# Mutating a minibinder against a SprT-like protein from Brevibacillus laterosporus

The binder covered a patch of β-strands on a SprT-like domain-containing protein from Brevibacillus laterosporus, where aromatic and aliphatic side chains were bordered by charged loops and helices. The 74-residue starting design met this surface mainly with its second helix and first strand.

Target sequence: MEIKVQQLYAFDKEDYTILYYILPKLHYQVVDNEGWIDILFHHPIMNAEKIFRNSIQKEELDVSKFRIATDKEREKFDKLRINDPEVARISIEFLNRKAKELTLQRWGVIFTSSVKEHDKRDRSLLGYAYFDACLNVIFFTEESLELHSEEEIVDMLIHELCHWYLFSIGEDWSDCDVRFAQELIKQGVGHTHNSNNELAARAYKEAQMSE

Starting binder: MTERFRRTLAELAAENPRAAESLRANAAAAVDQSEPGKEAFEFKIKVNGRYSHFRLTVDRDPDTGEADADAERL

This is the structural model for those sequences.
Amino acid sequence: MEIKVQQLYAFDKEDYTILYYILPKLHYQVVDNEGWIDILFHHPIMNAEKIFRNSIQKEELDVSKFRIATDKEREKFDKLRINDPEVARISIEFLNRKAKELTLQRWGVIFTSSVKEHDKRDRSLLGYAYFDACLNVIFFTEESLELHSEEEIVDMLIHELCHWYLFSIGEDWSDCDVRFAQELIKQGVGHTHNSNNELAARAYKEAQMSE
Amino acid sequence: MTERFRRTLAELAAENPRAAESLRANAAAAVDQSEPGKEAFEFKIKVNGRYSHFRLTVDRDPDTGEADADAERL
Repeated sequence: MEIKVQQLYAFDKEDYTILYYILPKLHYQVVDNEGWIDILFHHPIMNAEKIFRNSIQKEELDVSKFRIATDKEREKFDKLRINDPEVARISIEFLNRKAKELTLQRWGVIFTSSVKEHDKRDRSLLGYAYFDACLNVIFFTEESLELHSEEEIVDMLIHELCHWYLFSIGEDWSDCDVRFAQELIKQGVGHTHNSNNELAARAYKEAQMSE
Repeated sequence: MTERFRRTLAELAAENPRAAESLRANAAAAVDQSEPGKEAFEFKIKVNGRYSHFRLTVDRDPDTGEADADAERL
């Protein structure tokens, strides 16, 4: 049986039903995550009020016993999901509202860029989010909107807003610039620095020493 | 539930109570899906923004249908 991303399935037991929602994944993670799928699930006996997030090997789900969830089951699942900031899908509208609030709160400026969902057919984006200075747009991947809690994605948004702000005032704004690393620390999102890029990590370390 | 599972659960709950709830729910789901005999299930649970890897072993008695589960953090 072929399972689709962003589809809700049901696994029936004698007296109850487990619900499984298949999350998307980033294209570049296919090699590192071969055979793994990201899911949300609801087990009514263990906790009728919670949806849980995990990754599991595809073969460990008996998908031959899955059925598509009914509309009533989907309504219940969506109601639990939307009320839980740990598992709710983040909307572009939410991120644009947050960007306007944060830019005013953090820098006293009007947000003149916009937040958009990245086109998944464009495979040049190698992360969850990115500021495009040429377009003056902050892009988030579809996967990032579903794979992160509100707290996590707001930190990622602030990271990208640091790029936008510094760019907009004509200061050094790239990942490898010490000025950008200093801004991440100032805004309380230093933990979001790119530790896998040697030059960015070095800039961040230099910024920490100048505090 | 084995002694290791109880200890793994308690240690995880001290770190993040919601992650411990997720471990229990994952164990129940694995038991619900298990076939007779001994099966291992691997999964990752997000704990304070980072995935932790777990192995669950379910031993289902083919004669009685009863299952016992063991879990460890990898």

All structures and binding effects here were computed, and none was measured. Each step mutated the working design, meaning the best binder so far, and was compared with it.

## Step 1: A29L

Binder A29, in the second helix, only grazed target I18, Y20 and H43. The A29L variant was predicted to bind more strongly and became the working design. Leucine rested against target I18, Y20 and F41, probably filling hydrophobic space that alanine left open.

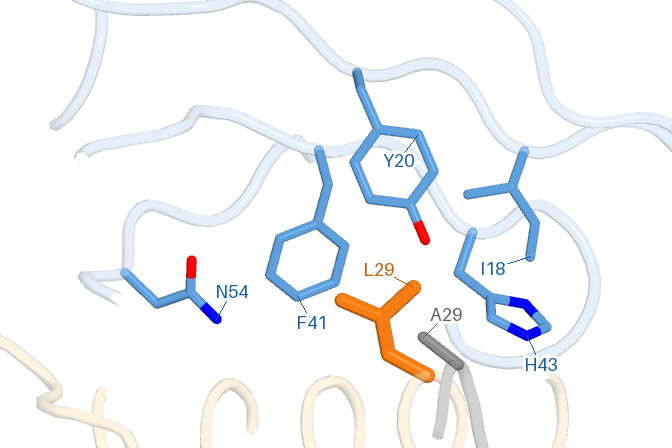
A29L with target I18, Y20, F41, H43 and N54, showing the old side chain in gray, the new one in orange and target residues in blue. In every panel, a dashed line is a polar contact in that particular model; the text counts only contacts that most of the models share.

## Step 2: L29Y+F41A+E42D+K46M

Binder L29 touched target I18, Y20 and F41, binder F41 and E42 met target E60, and binder K46 formed a salt bridge with target E152. The computed call was strongly unfavorable. No reliable pose emerged, so crowding by tyrosine and loss of the salt bridge remained only possible explanations.

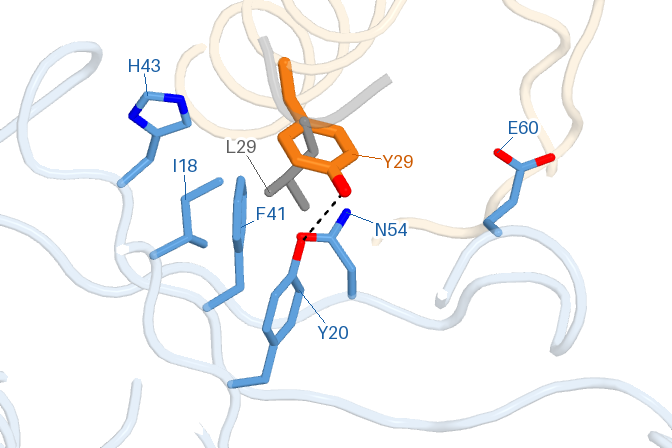
L29Y with target I18, Y20, F41, H43, N54 and E60.

## Step 3: F43Y

Binder F43, in the first strand, brushed target W36, N54 and S55. The predicted result was a loss relative to the working design. Tyrosine reached target I56, while binder Q33 left target F11. The added hydroxyl found no target hydrogen bond, but the contacts did not clearly explain the loss.

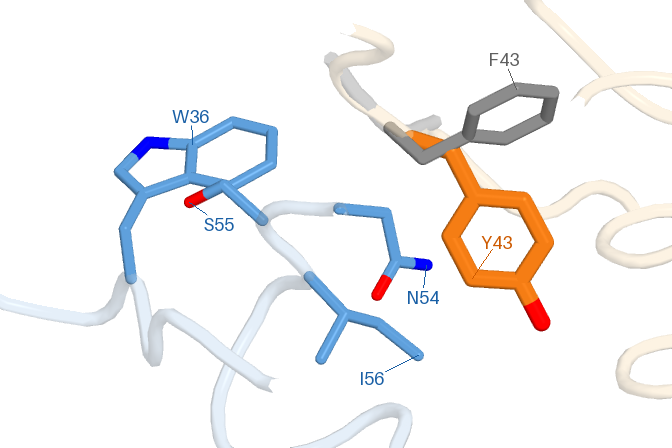
F43Y with target W36, N54, S55 and I56.

## Step 4: D32M+K46M

Binder D32 hydrogen-bonded to target K13, Y16 and H43, and binder K46 paired with target E152. Predicted affinity turned out much lower. The pose shifted, leaving M32 against target I45 and M46 against target R53. Methionine could replace neither side chain's polar bonds, which may have helped hold the binder in place.

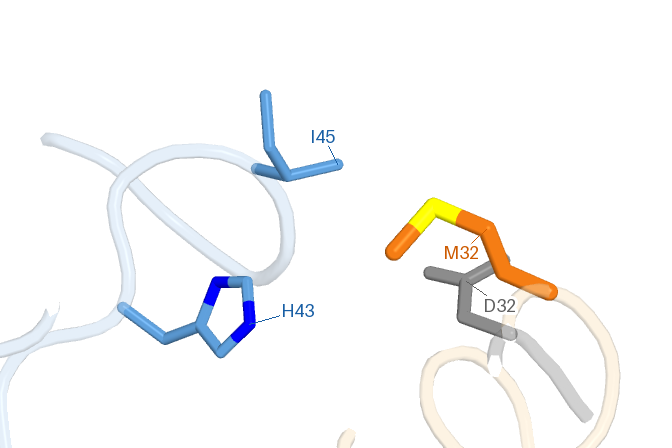
D32M with target H43 and I45, the old binder laid onto the new pose.

## Step 5: N26A+Q33L

Binder N26 touched target F41 and hydrogen-bonded to target N54, while binder Q33 touched target F11 and bonded to target Y20. This variant was about level with the working design in modelled binding and was not kept. A26 made only faint contact, and L33 stayed against target F11. Either those hydrogen bonds added little or the changes offset each other.

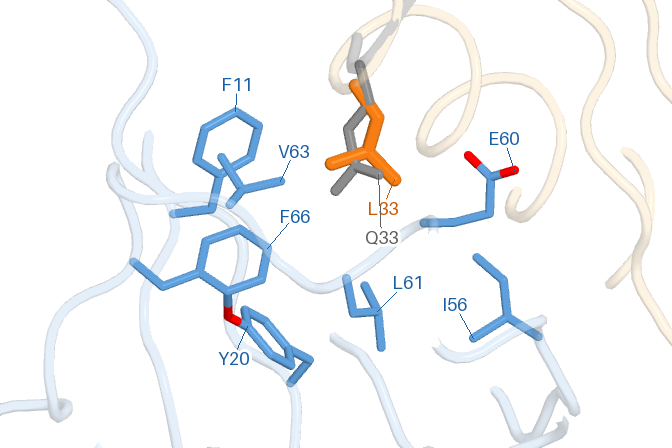
Q33L with target F11, Y20, I56, E60, L61, V63 and F66.

## Step 6: L29A+D32W+F43A+H53L

Binder L29 filled the patch at target I18, and binder D32 bonded to target K13, Y16 and H43. Binder F43 and H53 lay by target W36. The prediction was strongly unfavorable, with no trustworthy placement of the binder. Swapping a small hydrogen-bonding acid for tryptophan was a plausible cause, though nothing isolated it.

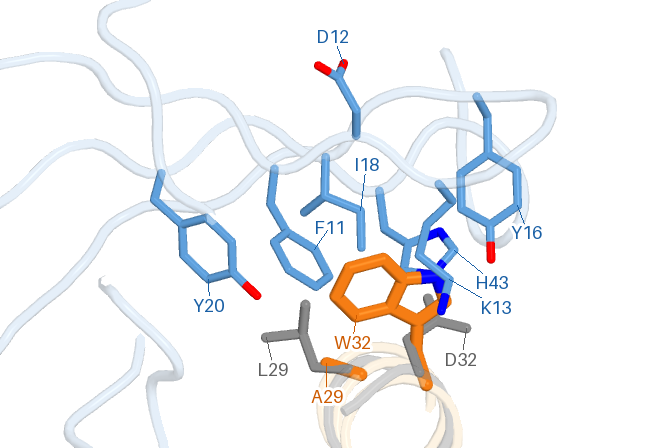
D32W and L29A with target F11, D12, K13, Y16, I18, Y20 and H43, the variant laid onto the earlier design's pose.

## Step 7: R18P+F41L+E42L+Y51D

Binder R18 formed a salt bridge with target D84 and bonded to the target I51 backbone. Binder F41 and E42 met target E60, and binder Y51 touched target S55. Modelled binding showed a large loss. L41 still reached target E60, but L42 made only light contact, and P18 and D51 made none consistently. Proline removed arginine's bonds and may also have strained the helix.

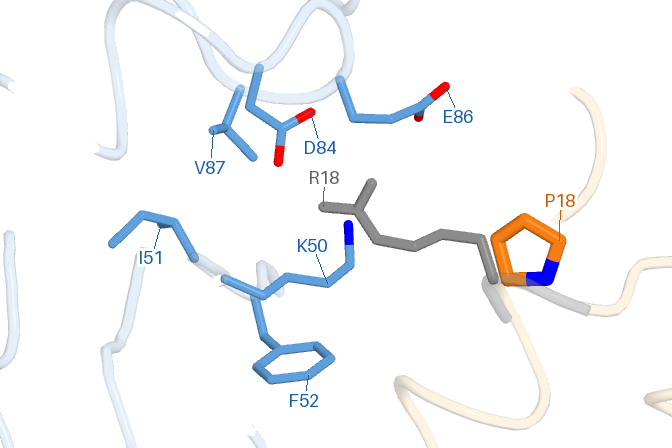
R18P with target K50, I51, F52, D84, E86 and V87.

## Step 8: A25M+Q33W+K44A+Y51N

Binder A25 sat against target F41 and F52, and binder Q33 against target F11 and Y20. Binder K44 touched target W36 and S55, and binder Y51 also met S55. Computed affinity came out far lower. M25 spread to target H43, M46 and N47, and W33 covered target F11 and Y20. A44 kept only its backbone bond to target S55, and N51 disengaged. The added bulk may have propped the helix away, since binder A28 and D32 lost contacts.

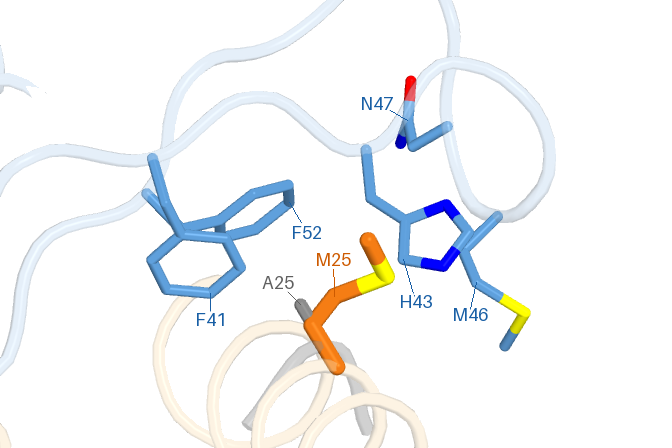
A25M with target F41, H43, M46, N47 and F52.

## Step 9: A25F+A28L+A40K+E42D

Binder A25 faced target F41 and F52, binder A28 faced target H43 and M46, and binder A40 and E42 lay by target E60. The variant was predicted to be a much weaker binder. F25 added target M46 and N47, but L28 lost target H43, K40 found no steady partner and D42 lost the bond to target E60. Binder L29 also left target I18 and Y20, again suggesting a helix lifted by bulk.

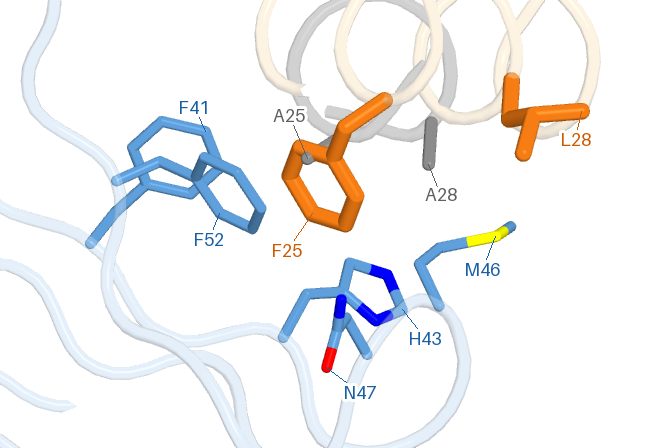
A25F and A28L with target F41, H43, M46, N47 and F52.

## Step 10: T2S+R24L

Binder T2 had no lasting target contact, and binder R24 skimmed target M46. The computed call was favorable, and both mutations were carried forward. S2 stayed off the interface, while L24 settled against target M46. Matching leucine to a nonpolar methionine was the likelier source of the gain, although it was not tested alone.

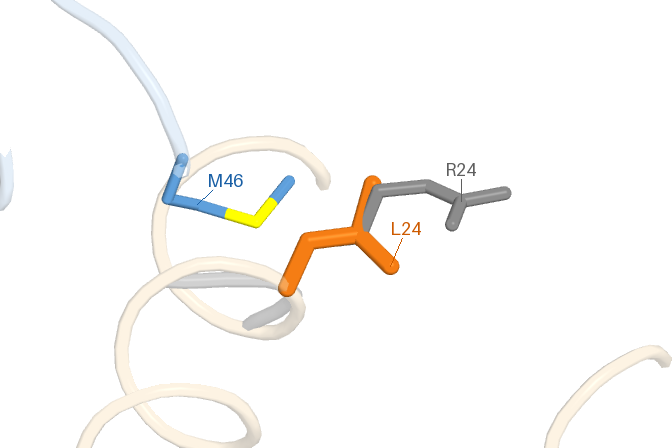
R24L with target M46.

## Step 11: N26M+Q33L+K46R+N48G

Binder N26 met target F41 and N54, binder Q33 bonded to target Y20, and binder K46 paired with target E152. Binder N48 had no steady partner. The predicted result was a gain, making this the working design. M26 extended to target I56, and L33 lay against target F11 and F66. R46 kept the salt bridge and paired its backbone with that of target R53, while the G48 backbone bonded to target E86. Wider hydrophobic coverage and new backbone bonds could both have helped.

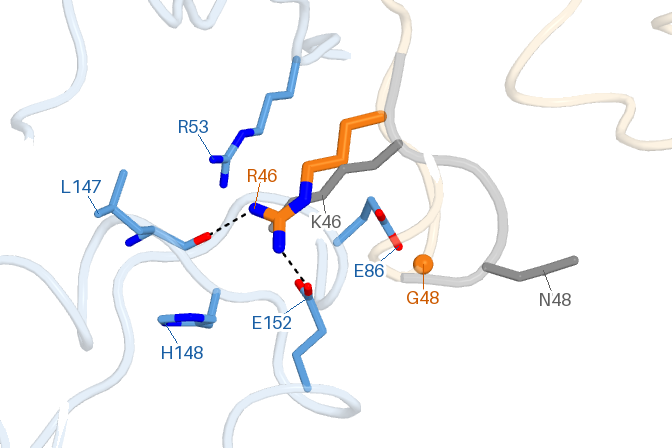
K46R and N48G with target R53, E86, L147, H148 and E152.

## Step 12: L29A+P36A+F41R+F43L

Binder L29 touched target I18 and F41, binder F41 leaned on target E60, and binder F43 met target I56. Binder P36 was off the interface. Predicted affinity turned out higher, and the whole set was kept. R41 formed a salt bridge with target E60, plausibly suiting that acid better than phenylalanine had. A29 retained target F41, L43 grazed target W36 and S55, and A36 stayed clear. Undoing step 1 was thus tolerated in this combination, though not necessarily helpful.

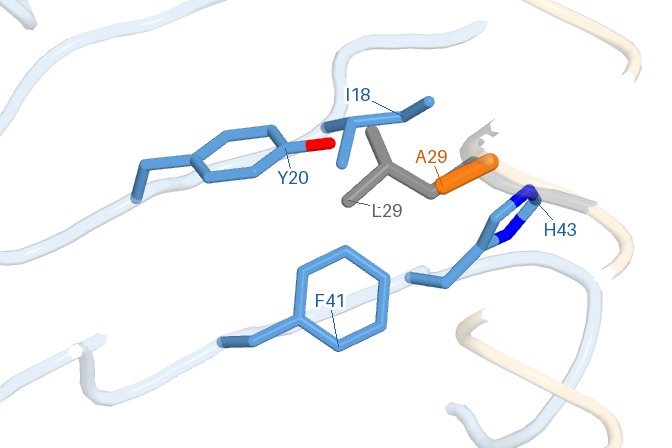
L29A with target I18, Y20, F41 and H43.

## Step 13: R18A

Binder R18 bonded to target D84 and the I51 backbone, and touched target F52 and E86. The R18A variant was a weaker binder in the model. Alanine kept only a faint contact with target F52. As a lone mutation, it gave good evidence that arginine's reach and charge suited this acidic loop.

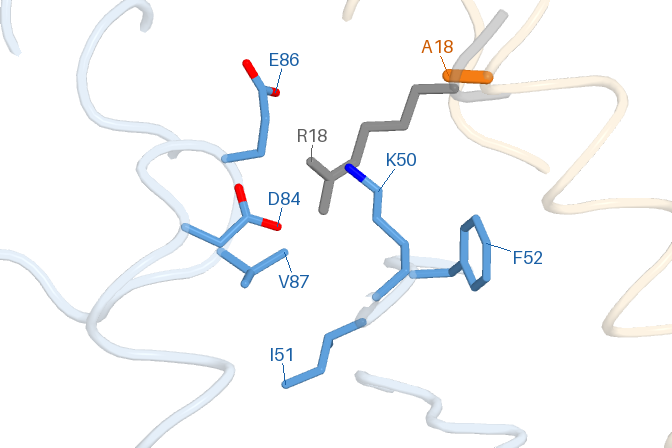
R18A with target K50, I51, F52, D84, E86 and V87.

## Step 14: M26Y+L33M+E35D+A40E

Binder M26 touched target F41 and N54, binder L33 touched target F11 and F66, and binder E35 paired with target K65. Binder A40 had no steady contact. The prediction was unfavorable. M33 added target Y20, D35 kept the salt bridge, and E40 stayed unengaged. Y26 hydrogen-bonded to target E60, perhaps competing with binder R41, which lost its salt bridge there.

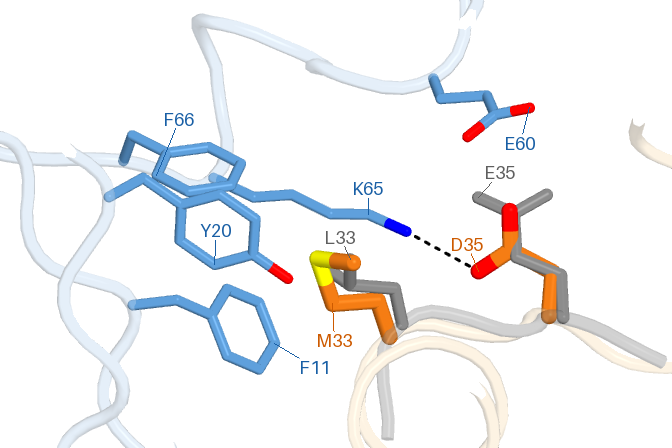
L33M and E35D with target F11, Y20, E60, K65 and F66.

## Step 15: R18Y+E21I+A25M+L43F

Binder R18 and E21 formed salt bridges with target D84 and K50, respectively. Binder A25 sat against target F41, M46 and F52, and binder L43 brushed target W36 and S55. The computed result was a large loss. Y18 and I21 still touched target F52, M25 spread toward target H43, and F43 reached target I56. Those contacts apparently could not offset losing both salt bridges, and binder L24 also left target M46.

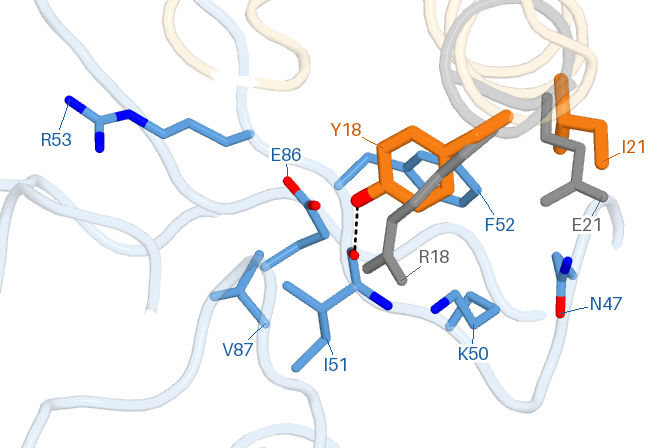
R18Y and E21I with target N47, K50, I51, F52, R53, E86 and V87.

## Step 16: L33A+R41Y+E42V+L43M

Binder L33 covered target F11 and F66, and binder R41 paired with target E60. Binder E42 and L43 lay by target W36, with E42 also backbone-bonded to target Q57. Modelled affinity fell sharply. A33 lost its contacts, Y41 could not form the salt bridge, V42 kept only target W36, and M43 remained peripheral. Losing hydrophobic contact and charge pairing together probably explained the drop.

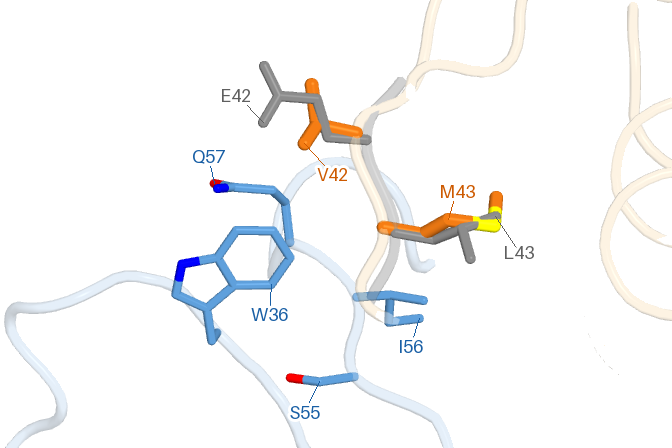
E42V and L43M with target W36, S55, I56 and Q57.

## The best design and what the predictions favored

The step 12 design was best overall, with far better predicted binding than the start and a confidently modelled interface. It carried T2S+R24L+N26M+Q33L+P36A+F41R+F43L+K46R+N48G.

Final binder: MSERFRRTLAELAAENPRAAESLLAMAAAAVDLSEAGKEARELKIRVGGRYSHFRLTVDRDPDTGEADADAERL

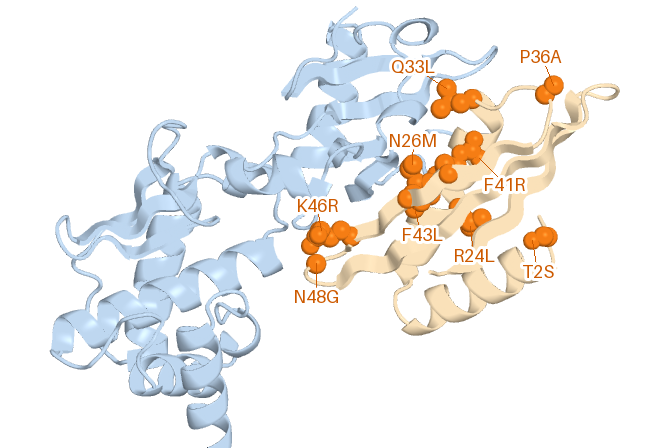
The final complex, with the target pale blue, the binder pale orange and side chains that differ from the start as orange spheres.

The predictions favored a close-fitting helix, with small alanines at binder 25 and 28 against target F41, H43, M46 and F52. Nonpolar side chains suited binder 24 (by target M46), 26 (by target F41) and 33 (by target F11 and F66). At binder 29, leucine helped on its own, though alanine sufficed later.

Around that core, they favored matched polar groups: binder R18, E21, R41 and R46 facing target D84, K50, E60 and E152, respectively, and binder D32 bonding to target Y16 and H43. The backbones of binder K44 and R46 paired with the target strand at S55 and R53.

The changes to avoid were bulk at binder 25 or 28, tyrosine at 43, and replacing R18 or D32 with uncharged residues. Only the warnings about 18 and 43 had support from lone mutations, and the rest were inferred from combinations.